User: The antibody Fv I am looking at covers a largely hydrophobic strand, and the loops beside it, on a DUF4176 domain-containing protein from Allobaculum stercoricanis.

Target: MKDFLPLGTIVTLKGGSKRVMIVGRLQQETNNQMIYDYSAVCWPEGMIDSKQVYLFNHEDLAMIWFIGYQDQEEFEVRASLERECSKLNRQSTSL

Starting antibody: VH: QVQLQESGPELVKPGASVKISCKASGYTTNYYAFSWVKQSNGKSLEWIGIIFRYLGLKNYNQKFKGKATLTVDQASSTAYMQLNSLTSEDSAVYYCVRFEIELELIAYWGQGTTLTVSS VL: DIVLTQSPSSIYASLGERVTLTCKASQDVDDFLNWFQQKPGKSPKTLIYRASNLMDGVPSRFSGGGSGQDYSLTISSLEFEDIGIYYCLQLIIPPFTFGGGTRLEIK

Here is the predicted structure of the unmutated complex.
């Protein structure tokens, strides 16, 4: 079962020092069919333009600086995301 | 006030492995990571790596990849570091460090574990 | 790797004097710099986090400053209990790295 970080979580990625804030989970890139674990914007600047949205996976994380807000509604969404992620993994492995 | 209690001193032979523990109490937040630092000759400090309670995320100093393995038991608030294939160069004081990650990376230090590797 | 260069390597000062230690980073660390104190035979104790924030329980005579690549720790009026070695630590880019330390002694 793949755990997701809550929205508003601030991280840095391997190979970089710029902090980014997670704003989306299980995100599809517009220009291809790739699905990423996260989308993020620059911290603290936020979304300056659509070309500054970062797309990355759990494996790309280097540091966690802040864990976002978590409540019952967020836990329910997170559980739904984990179920959806499991479906994608089954499709991938059913070859 | 965060308190970190490391396991006691270790005297081991070359080639052996050792597992050092660090138990945390007196939390300020539920959002933390454990890290380890090697201090050689009472002065030279080297960061070994960090382990987060989330995603099993670990980040190692390249120098210690293969030498050190970090784990954490969240139920007991205990971090572990295993050191393998010990040599005399591994003789040092090893500090457990807890980082508070809610807003800042605030470091809280353990008392240190002296490791002596001798033939 | 980010190199932290501390200066001076040793300070000999009288009680009540103002003491300033410096830490220069090889690149911008964006205030992700901690200061800690280590007394002989003791574990380190964090004094300052995020360049200028004083830890709870640390005397107000301690202060941190600087930005970018250049940071300082100041003790406004030296006390006997301040004897020890002071280190800086950068926390922006793994591997996290330490300065070489500044030893503080009383004349």

How do they meet?

Advisor: The structures and binding effects here are all computed, not measured. With each chain numbered sequentially, the heavy-chain loops lie over target M63, I64, W65 and I67, while the light-chain loops reach target S17, R19, M63 and W65. Each variant is compared with the template, the best design so far.

User: Would heavy-chain I to V at position 101 count as an affinity-maturing mutation?

Advisor: No, predicted affinity stays about flat, and the template is unchanged. The shorter valine still rests against target I64 and W65, although heavy-chain L105 loses touch with target M63.

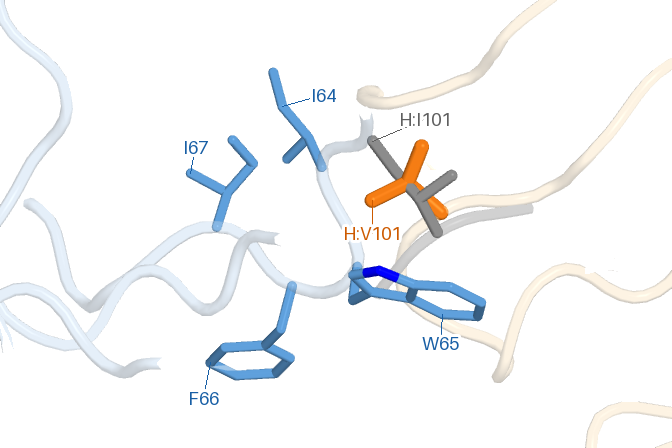
Heavy-chain I to V at position 101, with the old side chain gray, the new one orange, and target I64, W65, F66 and I67 blue. Here and below, any dashes link polar atoms that lie close in one sampled model; the text follows the consensus of the predictions, so the two can differ.

User: Are heavy-chain F to Y at position 52 and L to G at position 55 likely to strengthen binding?

Advisor: Yes, the prediction improves, and this variant becomes the template. Tyrosine keeps the ring's contacts with target M63 and I64. Glycine trades leucine's packing against target D3, L5 and H58 for a backbone hydrogen bond to H58. Its flexibility may help the loop settle, but neither mutation is tested alone.

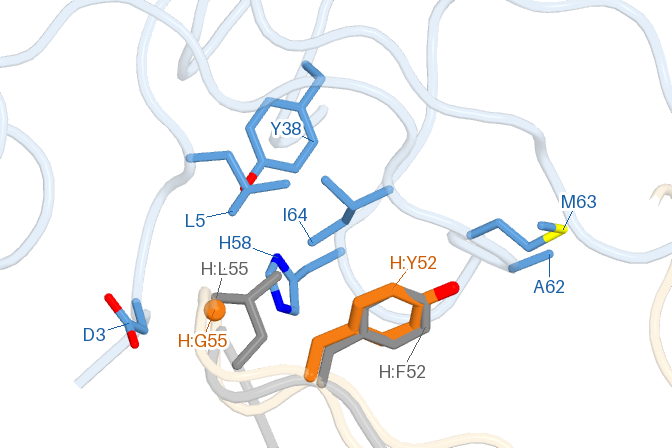
Heavy-chain F to Y at position 52 and L to G at position 55, with target D3, H58, M63 and I64.

User: Do heavy-chain Y to W at position 52 and G to R at position 55, with light-chain I to M at position 93, reduce affinity?

Advisor: Yes, predicted affinity drops. Tryptophan and methionine keep their predecessors' partners, while arginine leans on target D3 and gives up the backbone bond to H58. That loss is one plausible cause.

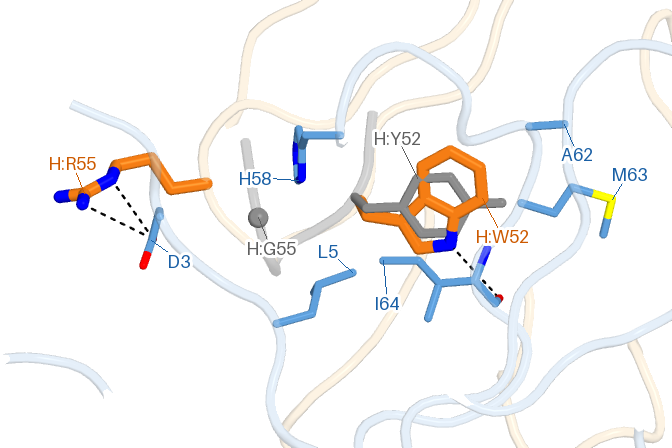
Heavy-chain Y to W at position 52 and G to R at position 55, with target D3, H58, M63 and I64.

User: Is binding tighter or looser with heavy-chain Y to F at position 54 and L to P at position 57, plus light-chain I to R at position 93?

Advisor: Looser, by prediction. In the template these positions touch target I67, L61 and I64, and G16 and S17, respectively. The variant cannot be placed reliably on the target, so its contacts offer no explanation.

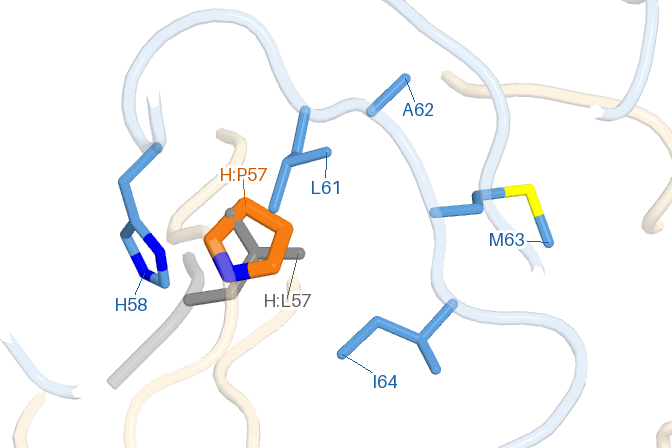
Heavy-chain L to P at position 57, with target L61, M63 and I64.

User: Is binding worse or better with heavy-chain Y to F at position 32 and light-chain I to R at position 92?

Advisor: It is predicted to be worse. Neither ring at heavy-chain position 32 steadily contacts the target. Arginine only grazes target S17, M63 and W65, whereas isoleucine sits against S17 and W65. New heavy-chain hydrogen bonds to target Q70 apparently fail to compensate.

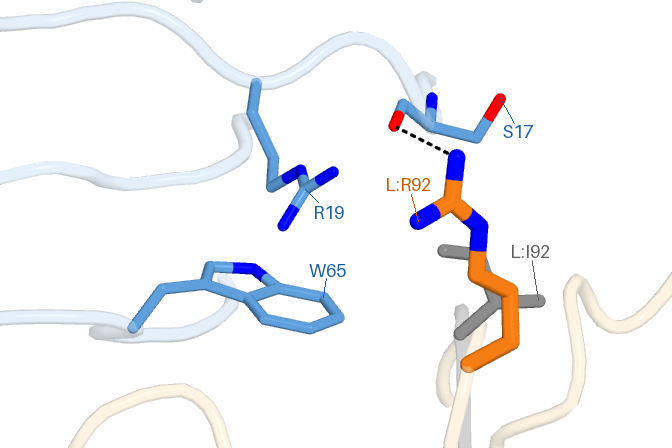
Light-chain I to R at position 92, with target S17, R19 and W65.

User: Is a variant with heavy-chain Y to N at position 31 and E to N at position 102, plus light-chain F to E at position 32, a downgrade?

Advisor: No, it is a large predicted upgrade and becomes the template. Light-chain E32 keeps the contact with target W65 and replaces ring packing against R19 with a salt bridge. Heavy-chain N31 meets target I67 and heavy-chain N102 brushes W65 and F66, where their predecessors have no stable contact.

Unmutated heavy-chain L103 now nestles against target I10 and F66 and forms a backbone-to-backbone hydrogen bond with W65. Both charge pairing and this loop's fit may contribute, but the three mutations share the credit.

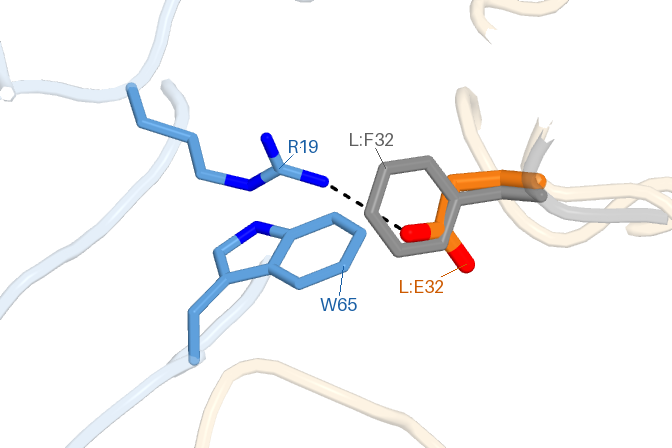
Light-chain F to E at position 32, with target R19 and W65.

User: Would heavy-chain N to Y at position 31 and L to V at position 57, with light-chain I to Y at position 93, mature affinity?

Advisor: No, they sharply erode predicted affinity. Heavy-chain Y31 still touches target I67, but valine keeps only I64, losing L61 and M63. Light-chain Y93 exchanges contact with target S17 for a hydrogen bond to the G15 backbone. Heavy-chain L103 also loses target I10 and its bond to W65, so the damage may extend beyond the mutated sites.

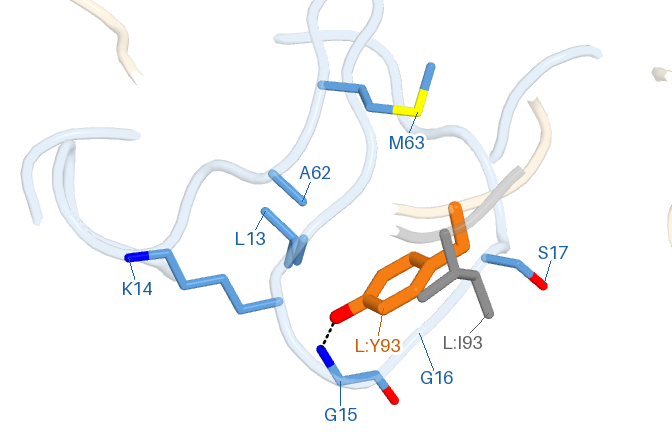
Light-chain I to Y at position 93, with target G15, G16 and S17.

User: Are heavy-chain G to D at position 55 and L to T at position 103 likely to strengthen binding?

Advisor: No, they are expected to weaken it greatly. Aspartate loses the backbone bond to target H58. Leucine lies against target I10, W43, W65 and F66, while the smaller, more polar threonine holds none of them and loses the W65 bond. Either mutation could be costly.

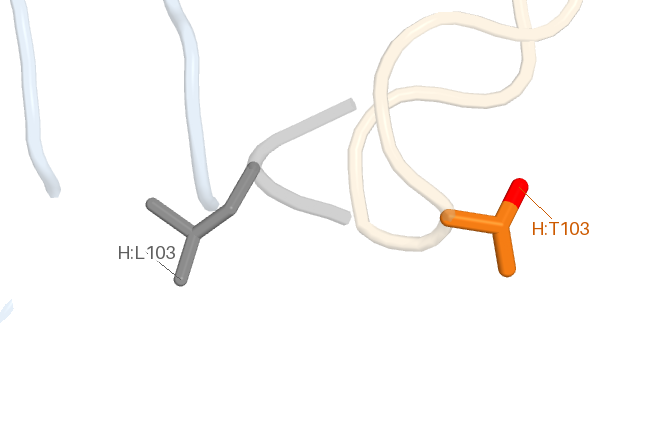
Heavy-chain L to T at position 103, with the old binder overlaid on the new pose and no target residue near enough to draw.

User: Does heavy-chain I to K at position 106 reduce affinity?

Advisor: Yes, computed affinity falls. Neither residue has a lasting target contact, so the effect is probably indirect. Lysine may disturb the loop, since neighbouring heavy-chain L105 loses target M63.

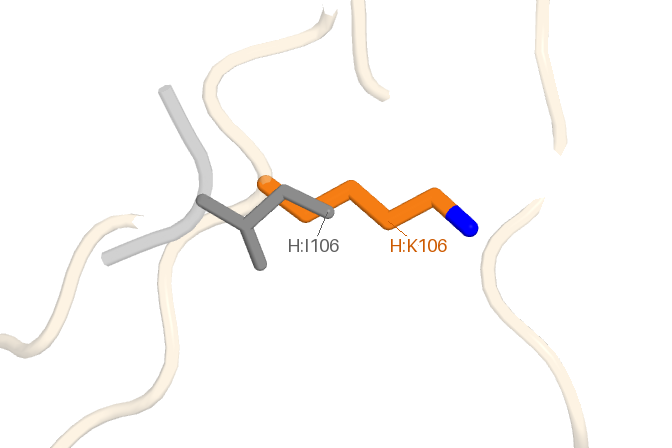
Heavy-chain I to K at position 106, with no target residue near enough to draw.

User: On this template, does heavy-chain I to V at position 101 make binding tighter or looser?

Advisor: Looser, in the prediction. Valine keeps target W65 and adds I64, while heavy-chain G56 loses its bond to target D3 and heavy-chain Y52 gains one to I64. These contacts do not clearly explain the decline, but a mutation that is neutral in one background can hurt in another.

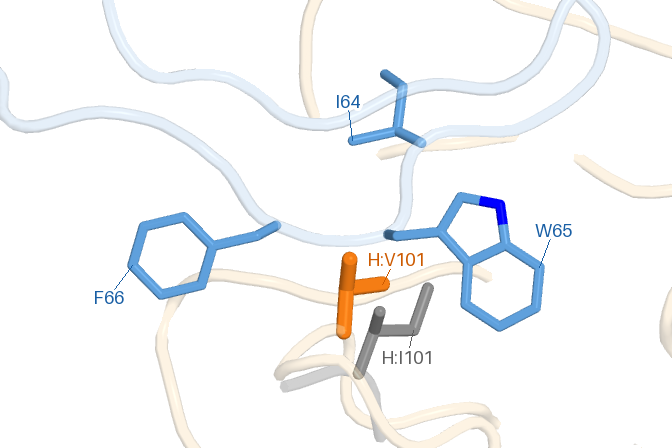
Heavy-chain I to V at position 101, with target I64, W65 and F66.

User: Is binding worse or better with heavy-chain N to D at position 31, Y to A at position 52 and G to L at position 56?

Advisor: Far worse, as modelled. The template's asparagine touches target I67, its tyrosine covers M63 and I64, and its glycine bonds to D3. Removing the ring could leave a gap, but the variant has no dependable pose to confirm this.

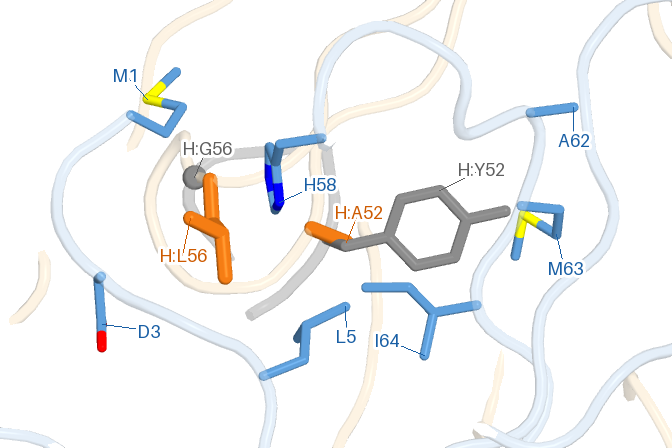
Heavy-chain Y to A at position 52 and G to L at position 56, with target D3, M63 and I64.

User: Is heavy-chain G to L at position 56, together with I to V at position 101, a downgrade?

Advisor: Yes, a predicted downgrade. Leucine replaces the bond to target D3 with one to H58 and reaches L5 and I67, while heavy-chain G55 loses its own H58 bond. Valine again touches target I64 and W65. Because valine alone hurts this template, leucine's share is unclear.

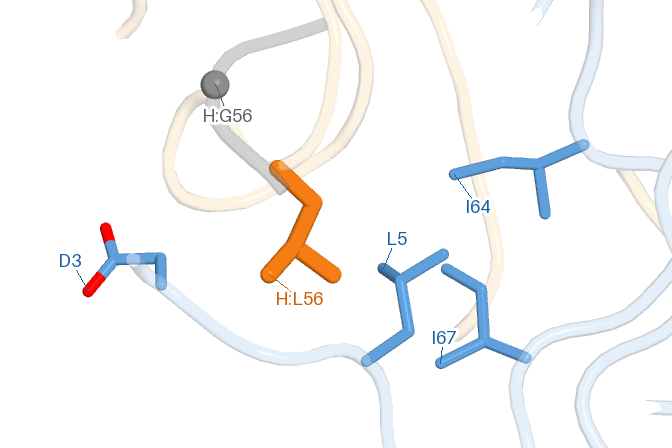
Heavy-chain G to L at position 56, with target D3, L5 and I67.

User: Would heavy-chain Y to F at position 54, G to L at position 55 and N to P at position 59 mature affinity?

Advisor: No, predicted affinity erodes severely. The antibody shifts, with phenylalanine meeting target F75 and R78 instead of I67, and leucine meeting L5, P6 and I67 instead of H58. Proline, which cannot donate a hydrogen bond, loses asparagine's link to the target A62 backbone. Losing these anchors may explain the shift.

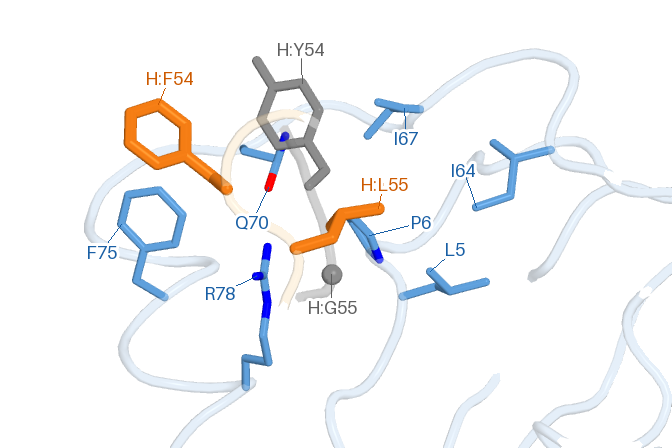
Heavy-chain Y to F at position 54 and G to L at position 55, with the old binder overlaid on the new pose near target L5, I67, F75 and R78.

User: Is heavy-chain L to E at position 103, with light-chain I to D at position 92 and F to L at position 96, likely to strengthen binding?

Advisor: No, it is predicted to weaken it. The pose shifts, and glutamate loses all of leucine's contacts. Aspartate loses target S17 and only skims W65, while light-chain L96 lacks the ring's contact with target M63. Carboxylates probably suit this hydrophobic surface poorly.

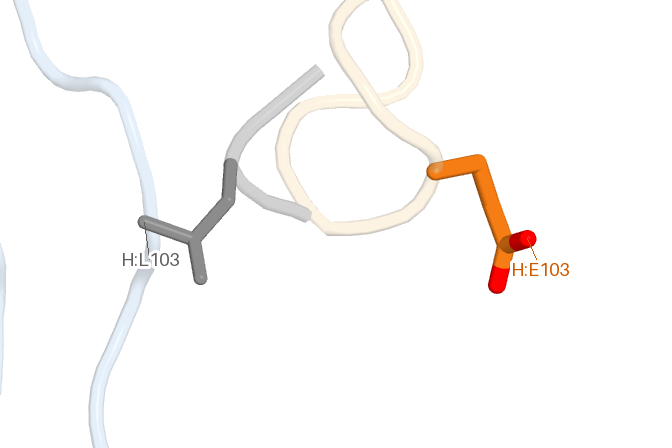
Heavy-chain L to E at position 103, with the old binder overlaid on the new pose and no target residue near enough to draw.

User: Does heavy-chain G to K at position 56 reduce affinity?

Advisor: Yes, it lowers predicted affinity. Lysine lies against target D3 without forming a salt bridge, and glycine's backbone bond to D3 disappears. Backbone geometry seems to matter more here than an opposite charge.

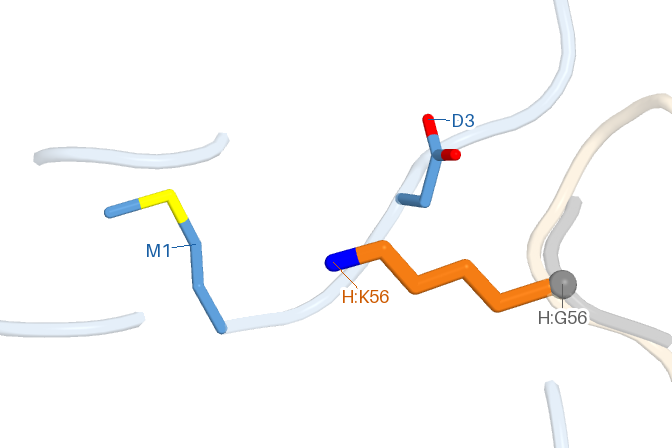
Heavy-chain G to K at position 56, with target M1 and D3.

User: Does the variant with heavy-chain L to Y at position 105 bind more tightly or more loosely than the template?

Advisor: It is predicted to bind more tightly and becomes the template. Tyrosine keeps target M63 and W65, adds packing against I64, and hydrogen-bonds to the I64 backbone. A ring with a polar tip probably suits a strand offering both hydrophobic side chains and exposed backbone.

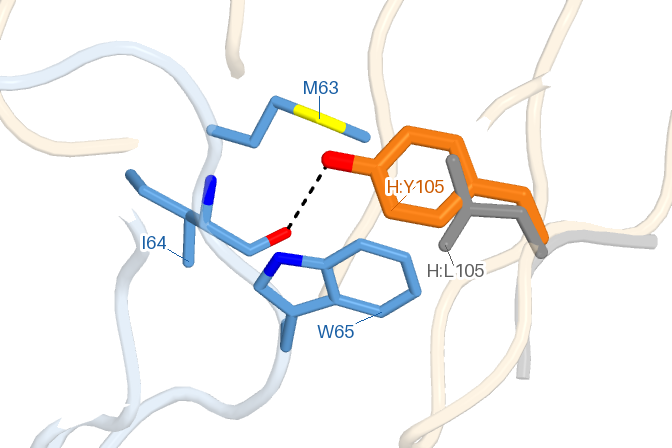
Heavy-chain L to Y at position 105, with target M63, I64 and W65.

User: Which design is best overall?

Advisor: That latest template, which has a confidently modelled interface and is predicted to bind far better than the start. It carries heavy-chain N31, Y52, G55, N102 and Y105, plus light-chain E32.

Final antibody: VH: QVQLQESGPELVKPGASVKISCKASGYTTNNYAFSWVKQSNGKSLEWIGIIYRYGGLKNYNQKFKGKATLTVDQASSTAYMQLNSLTSEDSAVYYCVRFEINLEYIAYWGQGTTLTVSS VL: DIVLTQSPSSIYASLGERVTLTCKASQDVDDELNWFQQKPGKSPKTLIYRASNLMDGVPSRFSGGGSGQDYSLTISSLEFEDIGIYYCLQLIIPPFTFGGGTRLEIK

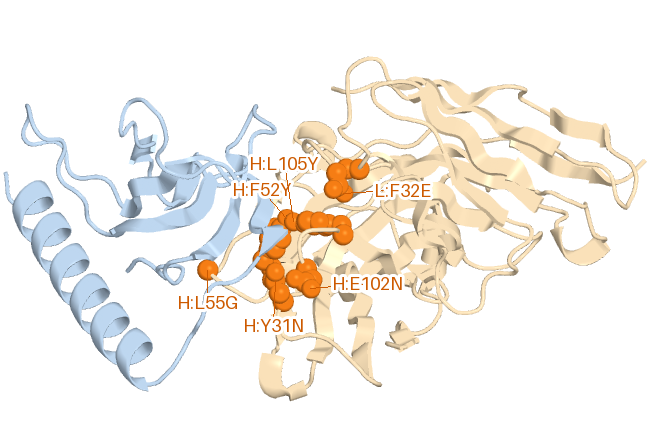
The final complex, with the target pale blue, the antibody pale orange and the mutated side chains as orange spheres.

User: What does this target want from a binder?

Advisor: The predictions favor hydrophobic cover over target M63 through I67, secured by hydrogen bonds to the backbone. On the heavy-chain side, that means tyrosines at 52 and 105, leucines at 57 and 103, isoleucine at 101 and asparagine at 59, with glycines at 55 and 56 bonding to target H58 and D3.

On the light-chain side, they favor nonpolar I92 and F96, and glutamate at 32 near target R19, although that salt bridge is absent from the final model. They disfavor variants that replace those heavy-chain glycines, put polar or charged residues at heavy-chain 103 or 106 or light-chain 92, or introduce proline at heavy-chain 57 or 59. Many of these preferences come from combined mutations, so they are less certain than those tested singly.